Let's start with a serine. It sits just ahead of a helix on our target, a Thoeris anti-defense 2-like domain-containing protein, and offers a hydroxyl group beside a largely hydrophobic surface. Our minibinder has 71 residues and meets that surface with two helices. Every structure and binding effect here is a computed prediction, not an experimental finding.

Here is the target: MLSNQSFGQALYAAKLGKRISREGWNGKNMFVFQRPEDKLSLKTVVQQVKSLPQSVKDFLHVNCKNENGDAIPLEDGKPVKFGAYLCMYAADGSIVNGWLASQTDMLATDWCILD

And here is the starting binder: SNMSKRERLQAELQAALMALKNEHMREMADELVALVQSGDYSLEKEQALVKRIFAKYEARYEAVIEEFAKQ

Computed backbone of the complex, before any changes:
């Protein structure tokens, strides 16, 4: 564990897969981590991913086309990129997607890099 | 659509603010990581960078809100 880190130092560590937290969170067992960018085949997204609504999968399937506008197999479709984002492991044990640092968090120097 | 004009404008404002917030946070993260990796890092430089980027985007948030208030 590294303590007394700046937000920039902590954020860089999170991008490398480390957990980060603030001392001021008073041992609430809360931490932030990055869910890294992912690139999945169109077939995987349409047929296997459970977290997307069916309407989104239907849109992706319907728009799986060649340059002439002809439907093509999902195997030949363009992969889907899922961008990286920060998450929080909250005090109640849930994972919250889309954690945004406040300016106070970004100026804090009590960041800990957990491992 | 059955949405009123006021409801449409409010939805457009929220979408514009969300897009701006995403741009703001992306710039912040990219600049902070670049500074940490630069070999010329200091806490003073990081805090100045954070404050500068917030000030830059504060003016842009205000401009977006004002533009929608004219409609």
């Amino acid at each position: 564990m590294l303590s007394n880190q700046s937000f920039g130092q902590a954020l860089y560590a999170a991008k490398l897969g480390k957990r980060i937290s603030r001392e001021g969170w008073n041992g609430k067992n809360m931490f932030v981590f990055q869910r890294p960018e992912d690139k999945l085949s169109l077939k995987t997204v349409v047929q296997q991913v459970k977290s997307l609504p069916q309407s989104v999968k239907d849109f992706l399937h319907v728009n799986c086309k060649n340059e002439n506008g002809d439907a093509i197999p999902l195997e030949d479709g363009k992969p889907v990129k899922f961008g990286a984002y920060l998450c929080m492991y909250a005090a109640d044990g849930s994972i919250v997607n889309g954690w945004l640092a406040s300016q106070t968090d970004m100026l804090a120097t009590d960041w800990c890099i957990l491992d | 659509s059955n949405m009123s004009k006021r409801e449409r404008l409010q939805a457009e404002l929220q979408a514009a603010l969300m897009a701006l917030k995403n741009e703001h946070m992306r710039e912040m993260a990219d600049e902070l990581v670049a500074l940490v990796q630069s070999g010329d890092y200091s806490l003073e430089k990081e805090q100045a960078l954070v404050k500068r980027i917030f000030a830059k985007y504060e003016a842009r948030y205000e401009a977006v809100i004002e533009e929608f208030a004219k409609q």

That serine is target Ser6. Substitutions are always in the binder, and I'll say when residues belong to the target.

## Trial 1: positions 33 and 41

We begin with p.Val33Glu and p.Tyr41Met. Val33, in helix 1, touches target Leu11 and Lys15. Tyr41, in the loop, hydrogen-bonds to target Ser6 and touches target Gln9. Following these substitutions, predicted binding is greatly reduced, with no reliable pose. Charge beside a leucine and loss of the hydroxyl could both contribute.

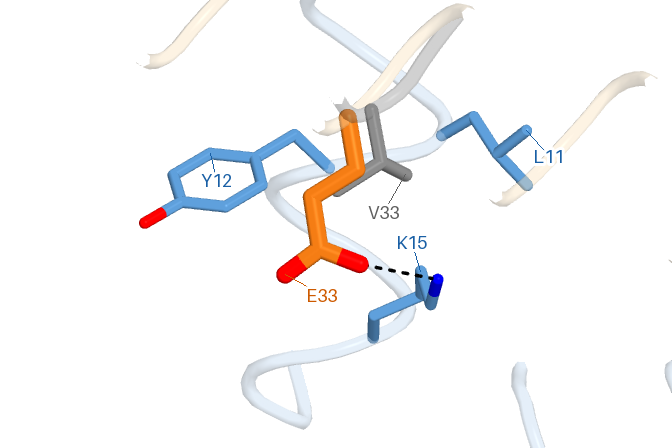
Here is p.Val33Glu, with the old side chain gray, the new one orange, and target Leu11, Tyr12 and Lys15 blue. Only one of the repeated predictions is pictured each time, with dashes for its possible hydrogen bonds; the text follows the consensus of the predictions, so the two can differ.

## Trial 2: positions 46 and 47

In helix 2 come p.Glu46Ile and p.Gln47Asp. Glu46 hydrogen-bonds to target Ser6 and the backbone of target Phe7 and Gly8. Gln47 touches target Leu107 and hydrogen-bonds to its backbone. This binder is a far weaker predicted hit than the current lead. Its placement is uncertain, perhaps because isoleucine cannot make glutamate's hydrogen bonds.

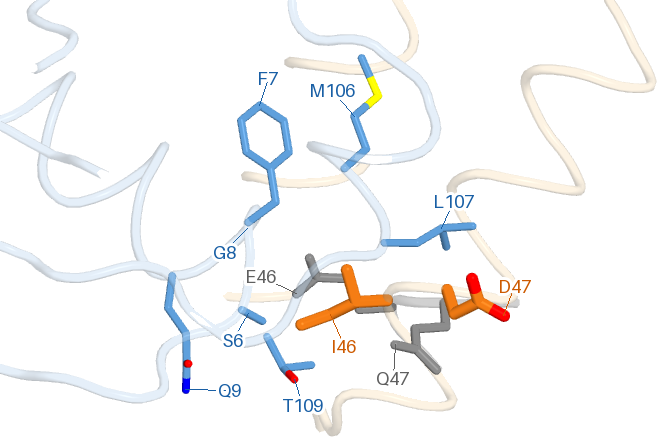
On the earlier pose, we see p.Glu46Ile and p.Gln47Asp with target Ser6 and Leu107.

## Trial 3: positions 21 and 49

Next are p.Lys21Glu and p.Leu49Val. Lys21, in helix 1, rests against target Leu100, while Leu49, in helix 2, has no consistent target partner. If the binder takes on both, engagement will likely be severely impaired. No dependable pose emerges, and the contacts don't explain so large a loss.

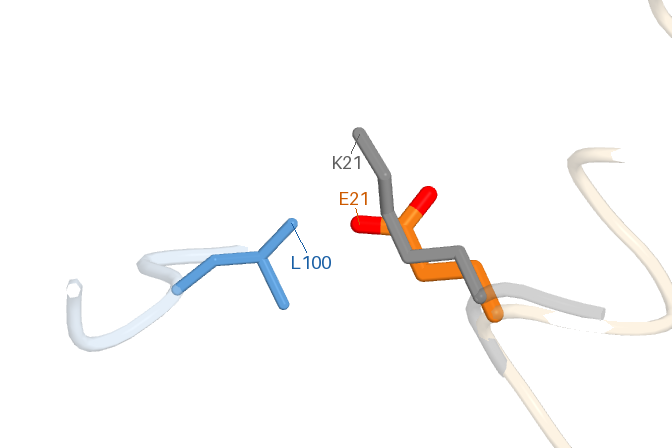
The earlier pose shows p.Lys21Glu with target Leu100.

## Trial 4: positions 36 and 37

Now consider p.Val36His and p.Gln37Leu in helix 1. Val36 lies against target Gly8, Gln9 and Tyr12, and Gln37 touches the same tyrosine. Following the pair, modelled binding is sharply reduced. The complex is poorly defined, and histidine may be too bulky for valine's niche.

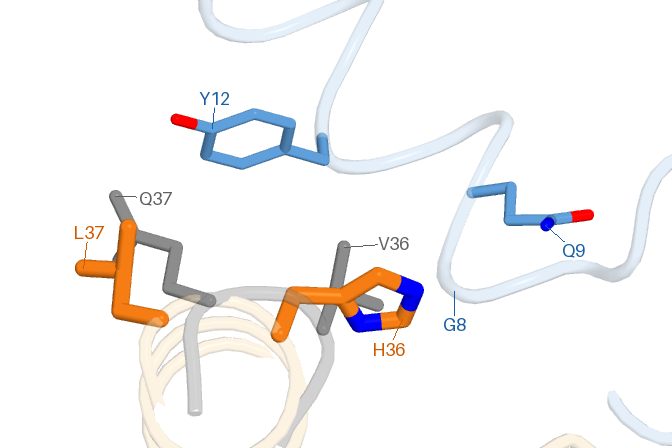
We see p.Val36His and p.Gln37Leu with target Gly8, Gln9 and Tyr12.

## Trial 5: positions 47 and 51

Both p.Gln47Lys and p.Lys51Arg replace helix 2 residues touching target Leu107. This binder is a weaker predicted hit than the current lead. Lys47 still touches that leucine but lacks the backbone hydrogen bond, and Arg51 makes no lasting contact. The missing bond is a plausible cause.

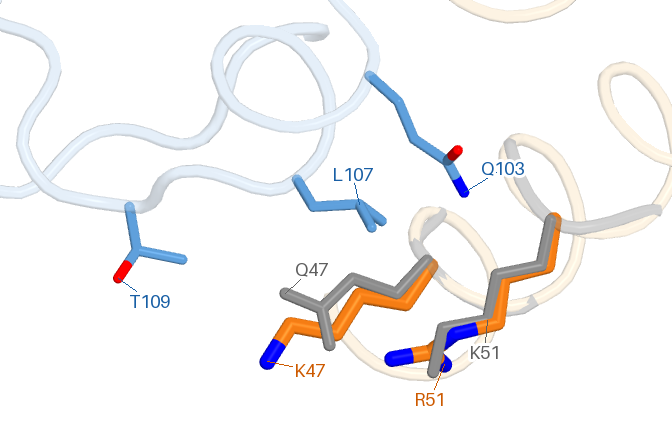
Here are p.Gln47Lys and p.Lys51Arg with target Gln103, Leu107 and Thr109.

## Trial 6: positions 36 and 54

With p.Val36Ala and p.Phe54Val, we change the valine over target Gly8 and a helix 2 phenylalanine touching target Gln103 and Met106. If the binder takes these on, engagement will likely be badly impaired. There is no trustworthy pose. Both side chains shrink, possibly leaving gaps.

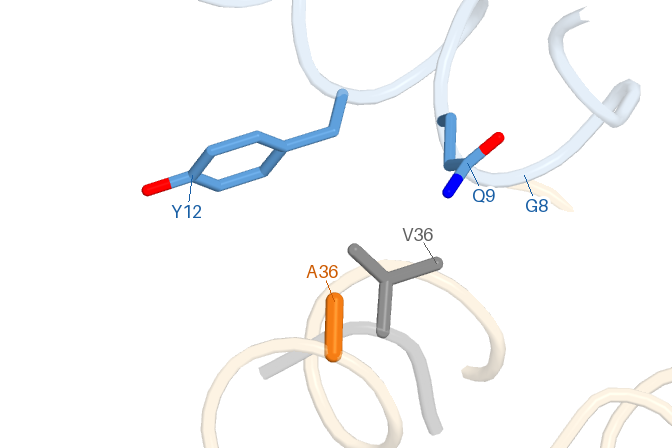
This is p.Val36Ala with target Gly8, Gln9 and Tyr12.

## Trial 7: positions 32 and 46

Take p.Leu32Glu and p.Glu46Trp. Leu32, in helix 1, meets target Phe7 and Leu11, while Glu46 bonds to target Ser6. Following these substitutions, computed binding is greatly reduced, with no clear docking. Plausibly both are mismatched: a charge faces hydrophobic residues, and a large ring faces polar groups.

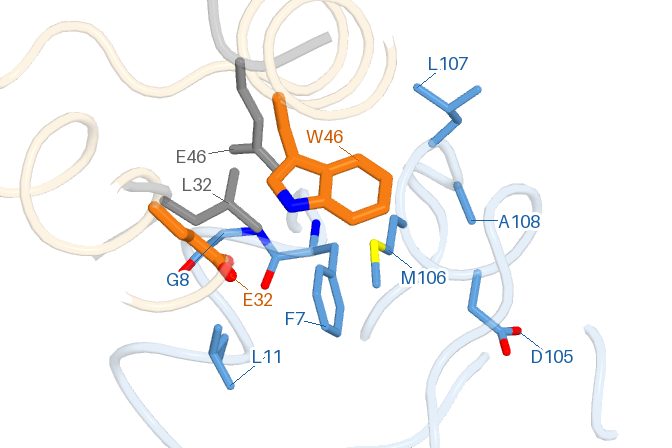
The earlier pose carries p.Leu32Glu and p.Glu46Trp, with target Phe7, Leu11 and Met106.

## Trial 8: positions 46 and 54

Here p.Glu46Asn and p.Phe54Asn replace partners of target Ser6 and Met106, respectively. The result is a much weaker predicted hit than the current lead, without a settled pose. Asparagine may be too short at 46 and too polar at 54.

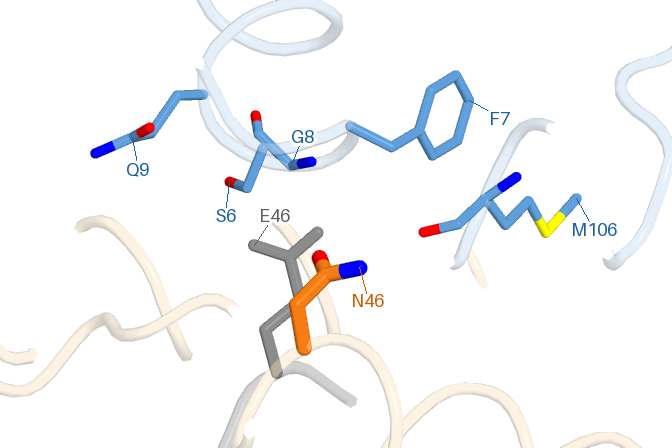
On the earlier pose, p.Glu46Asn appears with target Ser6, Phe7 and Gly8.

## Trial 9: positions 37 and 51

Now p.Gln37Leu joins p.Lys51Arg. Gln37 touches target Tyr12, and Lys51 touches target Leu107. If the binder takes on both, engagement will likely be enhanced, so this becomes the current lead.

The partners stay the same. Leucine may suit the aromatic ring better, and arginine may offer more packing surface, but we can't separate their effects. Their success together points suspicion at their companions in trials 4 and 5.

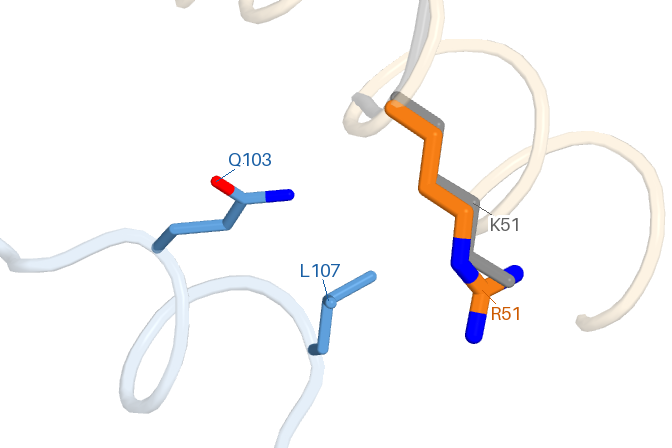
Here is p.Lys51Arg with target Gln103 and Leu107.

## Trial 10: positions 46 and 54

With p.Glu46Pro and p.Phe54Ile, we revisit the bonds around target Ser6 and the packing against target Gln103 and Met106. Following these substitutions, predicted binding is sharply reduced, and placement is unreliable. Proline cannot supply those bonds and may also distort helix 2.

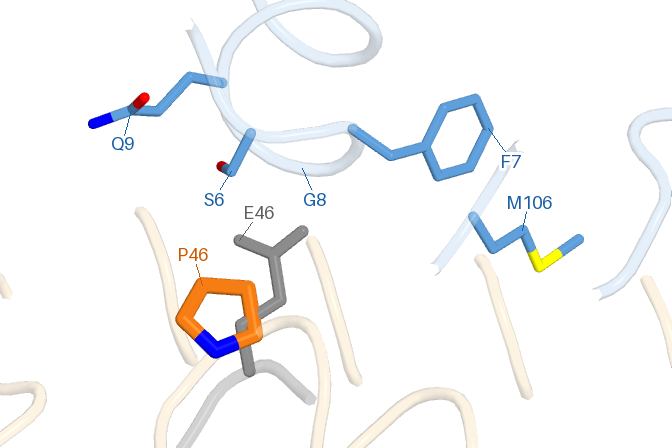
The earlier pose shows p.Glu46Pro with target Ser6, Phe7 and Gly8.

## Trial 11: positions 21 and 28

Helix 1 receives p.Lys21Trp and p.Met28Phe. Lys21 now only grazes target Leu100, and Met28 touches target Met106. This binder is a far weaker predicted hit than the current lead.

Trp21 reaches target Leu86, Leu100 and Ala101, and Phe28 meets target Phe7, Gly8 and Leu11. But the binder shifts, and Leu32 loses target Phe7 and Leu11. The rings seem to gain their contacts at the expense of the existing fit.

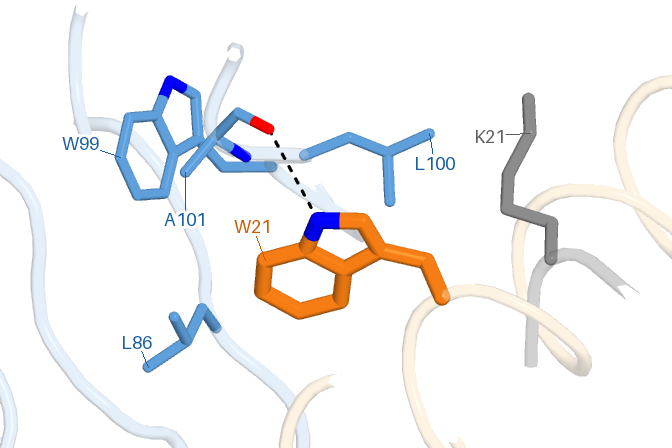
We see p.Lys21Trp with target Leu86, Leu100 and Ala101.

## Trial 12: positions 36 and 46

Next, p.Val36Gly and p.Glu46Leu replace the valine against target Gly8 and Tyr12 and the glutamate bonded to target Ser6. If the binder adopts them, engagement will likely be severely impaired. No convincing pose remains, presumably because glycine offers little packing and leucine's side chain cannot hydrogen-bond.

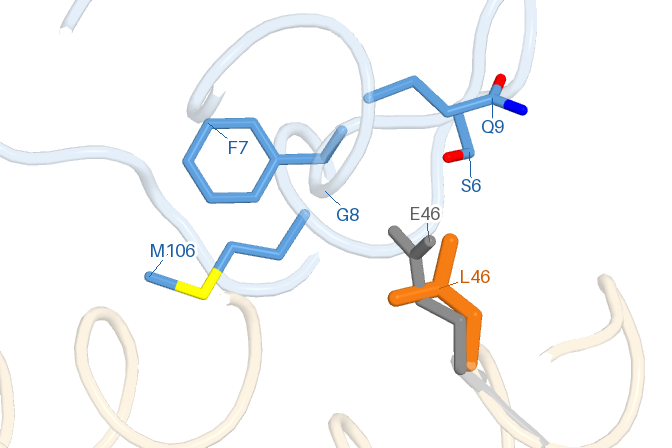
On the earlier pose, p.Glu46Leu appears with target Ser6, Phe7 and Gly8.

## Trial 13: positions 25 and 46

Consider p.Met25Val and p.Glu46Ala. Met25, in helix 1, touches target Met106, and Glu46 bonds around target Ser6. Following the pair, modelled binding is greatly reduced, with uncertain docking. Alanine forfeits those bonds, and valine may lack methionine's reach.

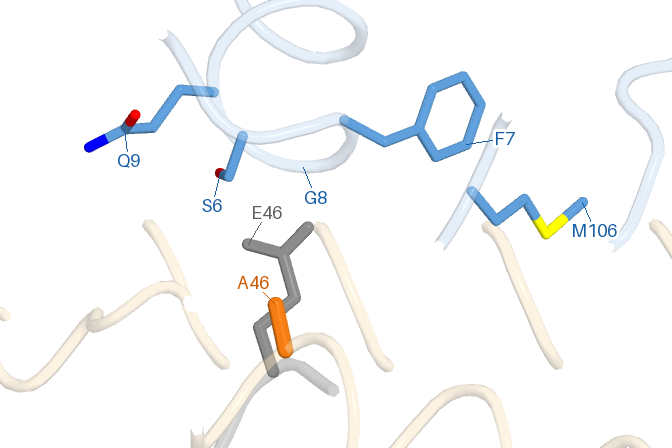
The earlier pose shows p.Glu46Ala with target Ser6, Phe7 and Gly8.

## Trial 14: positions 21 and 50

Now come p.Lys21Tyr and p.Val50Lys. Lys21 brushes target Leu100, while Val50, in helix 2, sits against target Met106 and Leu107. This is a much weaker predicted hit than the current lead. Its pose is unresolved, possibly because lysine brings charge into a hydrophobic contact.

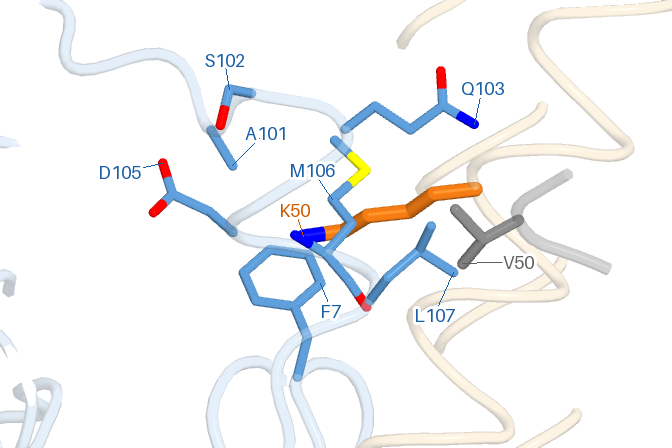
On the earlier pose, we see p.Val50Lys with target Phe7, Met106 and Leu107.

## Trial 15: positions 22 and 54

Take p.Asn22His and p.Phe54Met. Asn22, in helix 1, has no regular target contact, and Phe54 touches target Gln103 and Met106. If the binder takes on both, engagement will likely be enhanced, and they carry forward into the current lead.

His22 reaches target Leu100. Met54 keeps target Gln103 and trades target Met106 for Leu107. Meanwhile His24 picks up target Met106, which Met25 leaves for target Phe7 and Leu100. Histidine's new contact or methionine's flexibility could explain the gain.

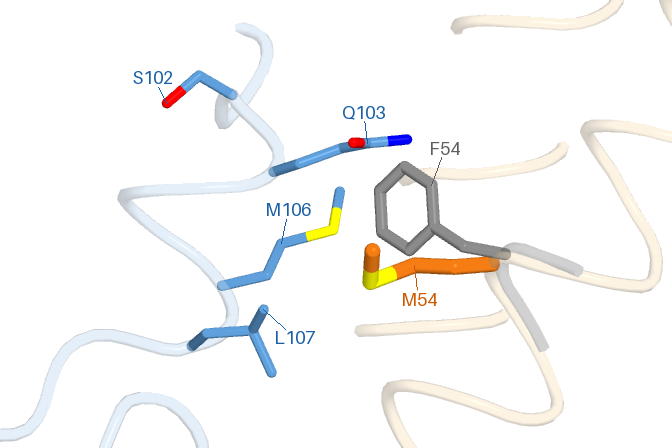
This is p.Phe54Met with target Gln103, Met106 and Leu107.

## Trial 16: positions 24 and 29

In helix 1 we have p.His24Tyr and p.Ala29Thr. His24 touches target Met106, and Ala29 just skims target Leu11. Following these substitutions, predicted binding is essentially unaltered, and neither is kept. Tyr24 retains histidine's partner and Thr29 settles against target Leu11, but His22 loses target Leu100 and Val50 loses target Met106. Gains and losses may cancel.

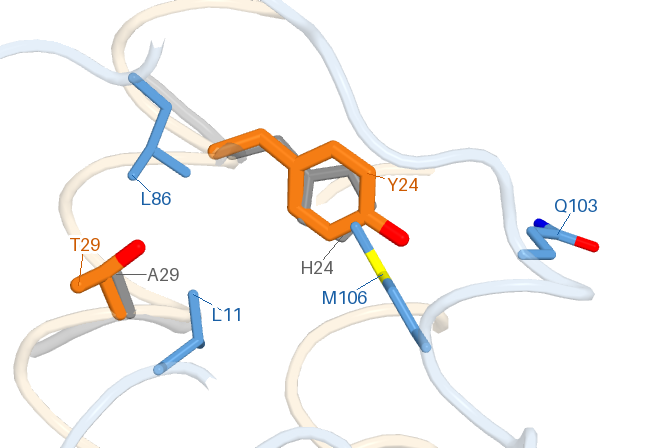
Here are p.His24Tyr and p.Ala29Thr with target Leu11 and Met106.

## Trial 17: positions 36 and 46

With p.Val36Leu and p.Glu46Asp, the partners of target Tyr12 and Ser6 keep their chemistry but change length. This binder is a far weaker predicted hit than the current lead, with no reliable placement. Geometry probably matters: leucine may crowd target Gly8, and aspartate may fall short of the hydrogen bonds.

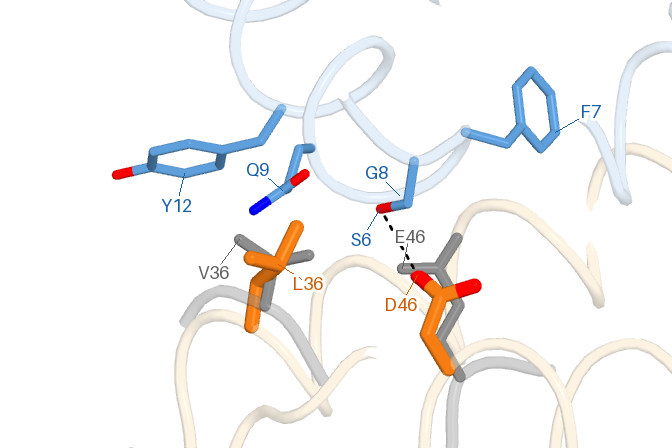
We see p.Val36Leu and p.Glu46Asp with target Ser6, Gly8 and Tyr12.

## Trial 18: positions 37 and 54

Here are p.Leu37Gln and p.Met54Asn. Leu37 touches target Tyr12, and Met54 touches target Gln103 and Leu107. If the binder takes these on, engagement will likely be badly impaired, and no clear pose emerges. Earlier designs docked with Gln37, so the short, polar Asn54 is the likelier cause.

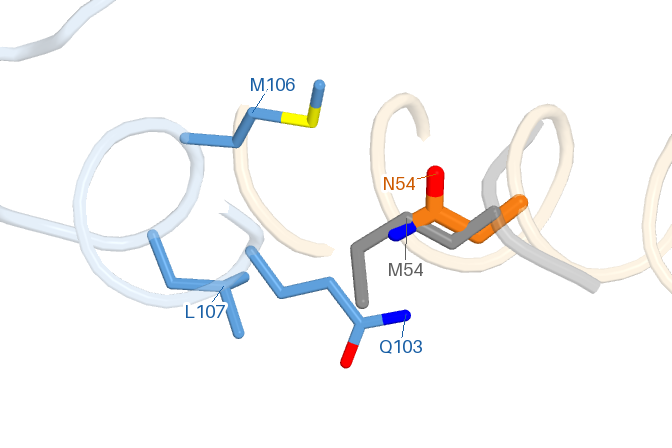
The earlier pose shows p.Met54Asn with target Gln103, Met106 and Leu107.

## The design as a whole

The best design comes from trial 15 and carries p.Asn22His, p.Gln37Leu, p.Lys51Arg and p.Phe54Met. Its predicted binding is far better than the starting binder's, and its interface is confidently modelled.

Here is its sequence: SNMSKRERLQAELQAALMALKHEHMREMADELVALVLSGDYSLEKEQALVRRIMAKYEARYEAVIEEFAKQ

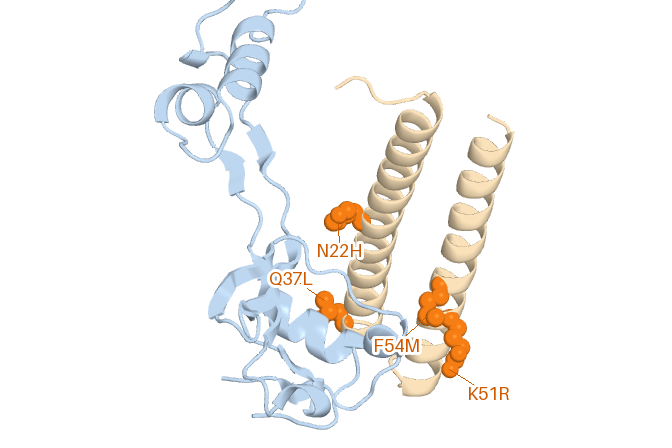
The whole complex shows the target pale blue, the binder pale orange, and the substituted side chains as orange spheres.

So what does this target want? The predictions favor glutamate at binder position 46, bonded to target Ser6 and the neighboring backbone, and a compact valine at 36, over target Gly8. Every variant replacing either fares far worse, though always alongside a second substitution. Tyr41 and Gln47 supply further hydrogen bonds.

Around these, the predictions favor hydrophobic packing: Met25 and Leu32 against target Phe7, and Met28 and Val50 against target Met106. They also favor two pairs, leucine at 37 with arginine at 51, and histidine at 22 with flexible methionine at 54. They argue against charges at 32, 33 or 50, short or polar side chains at 54, and large rings together at 21 and 28.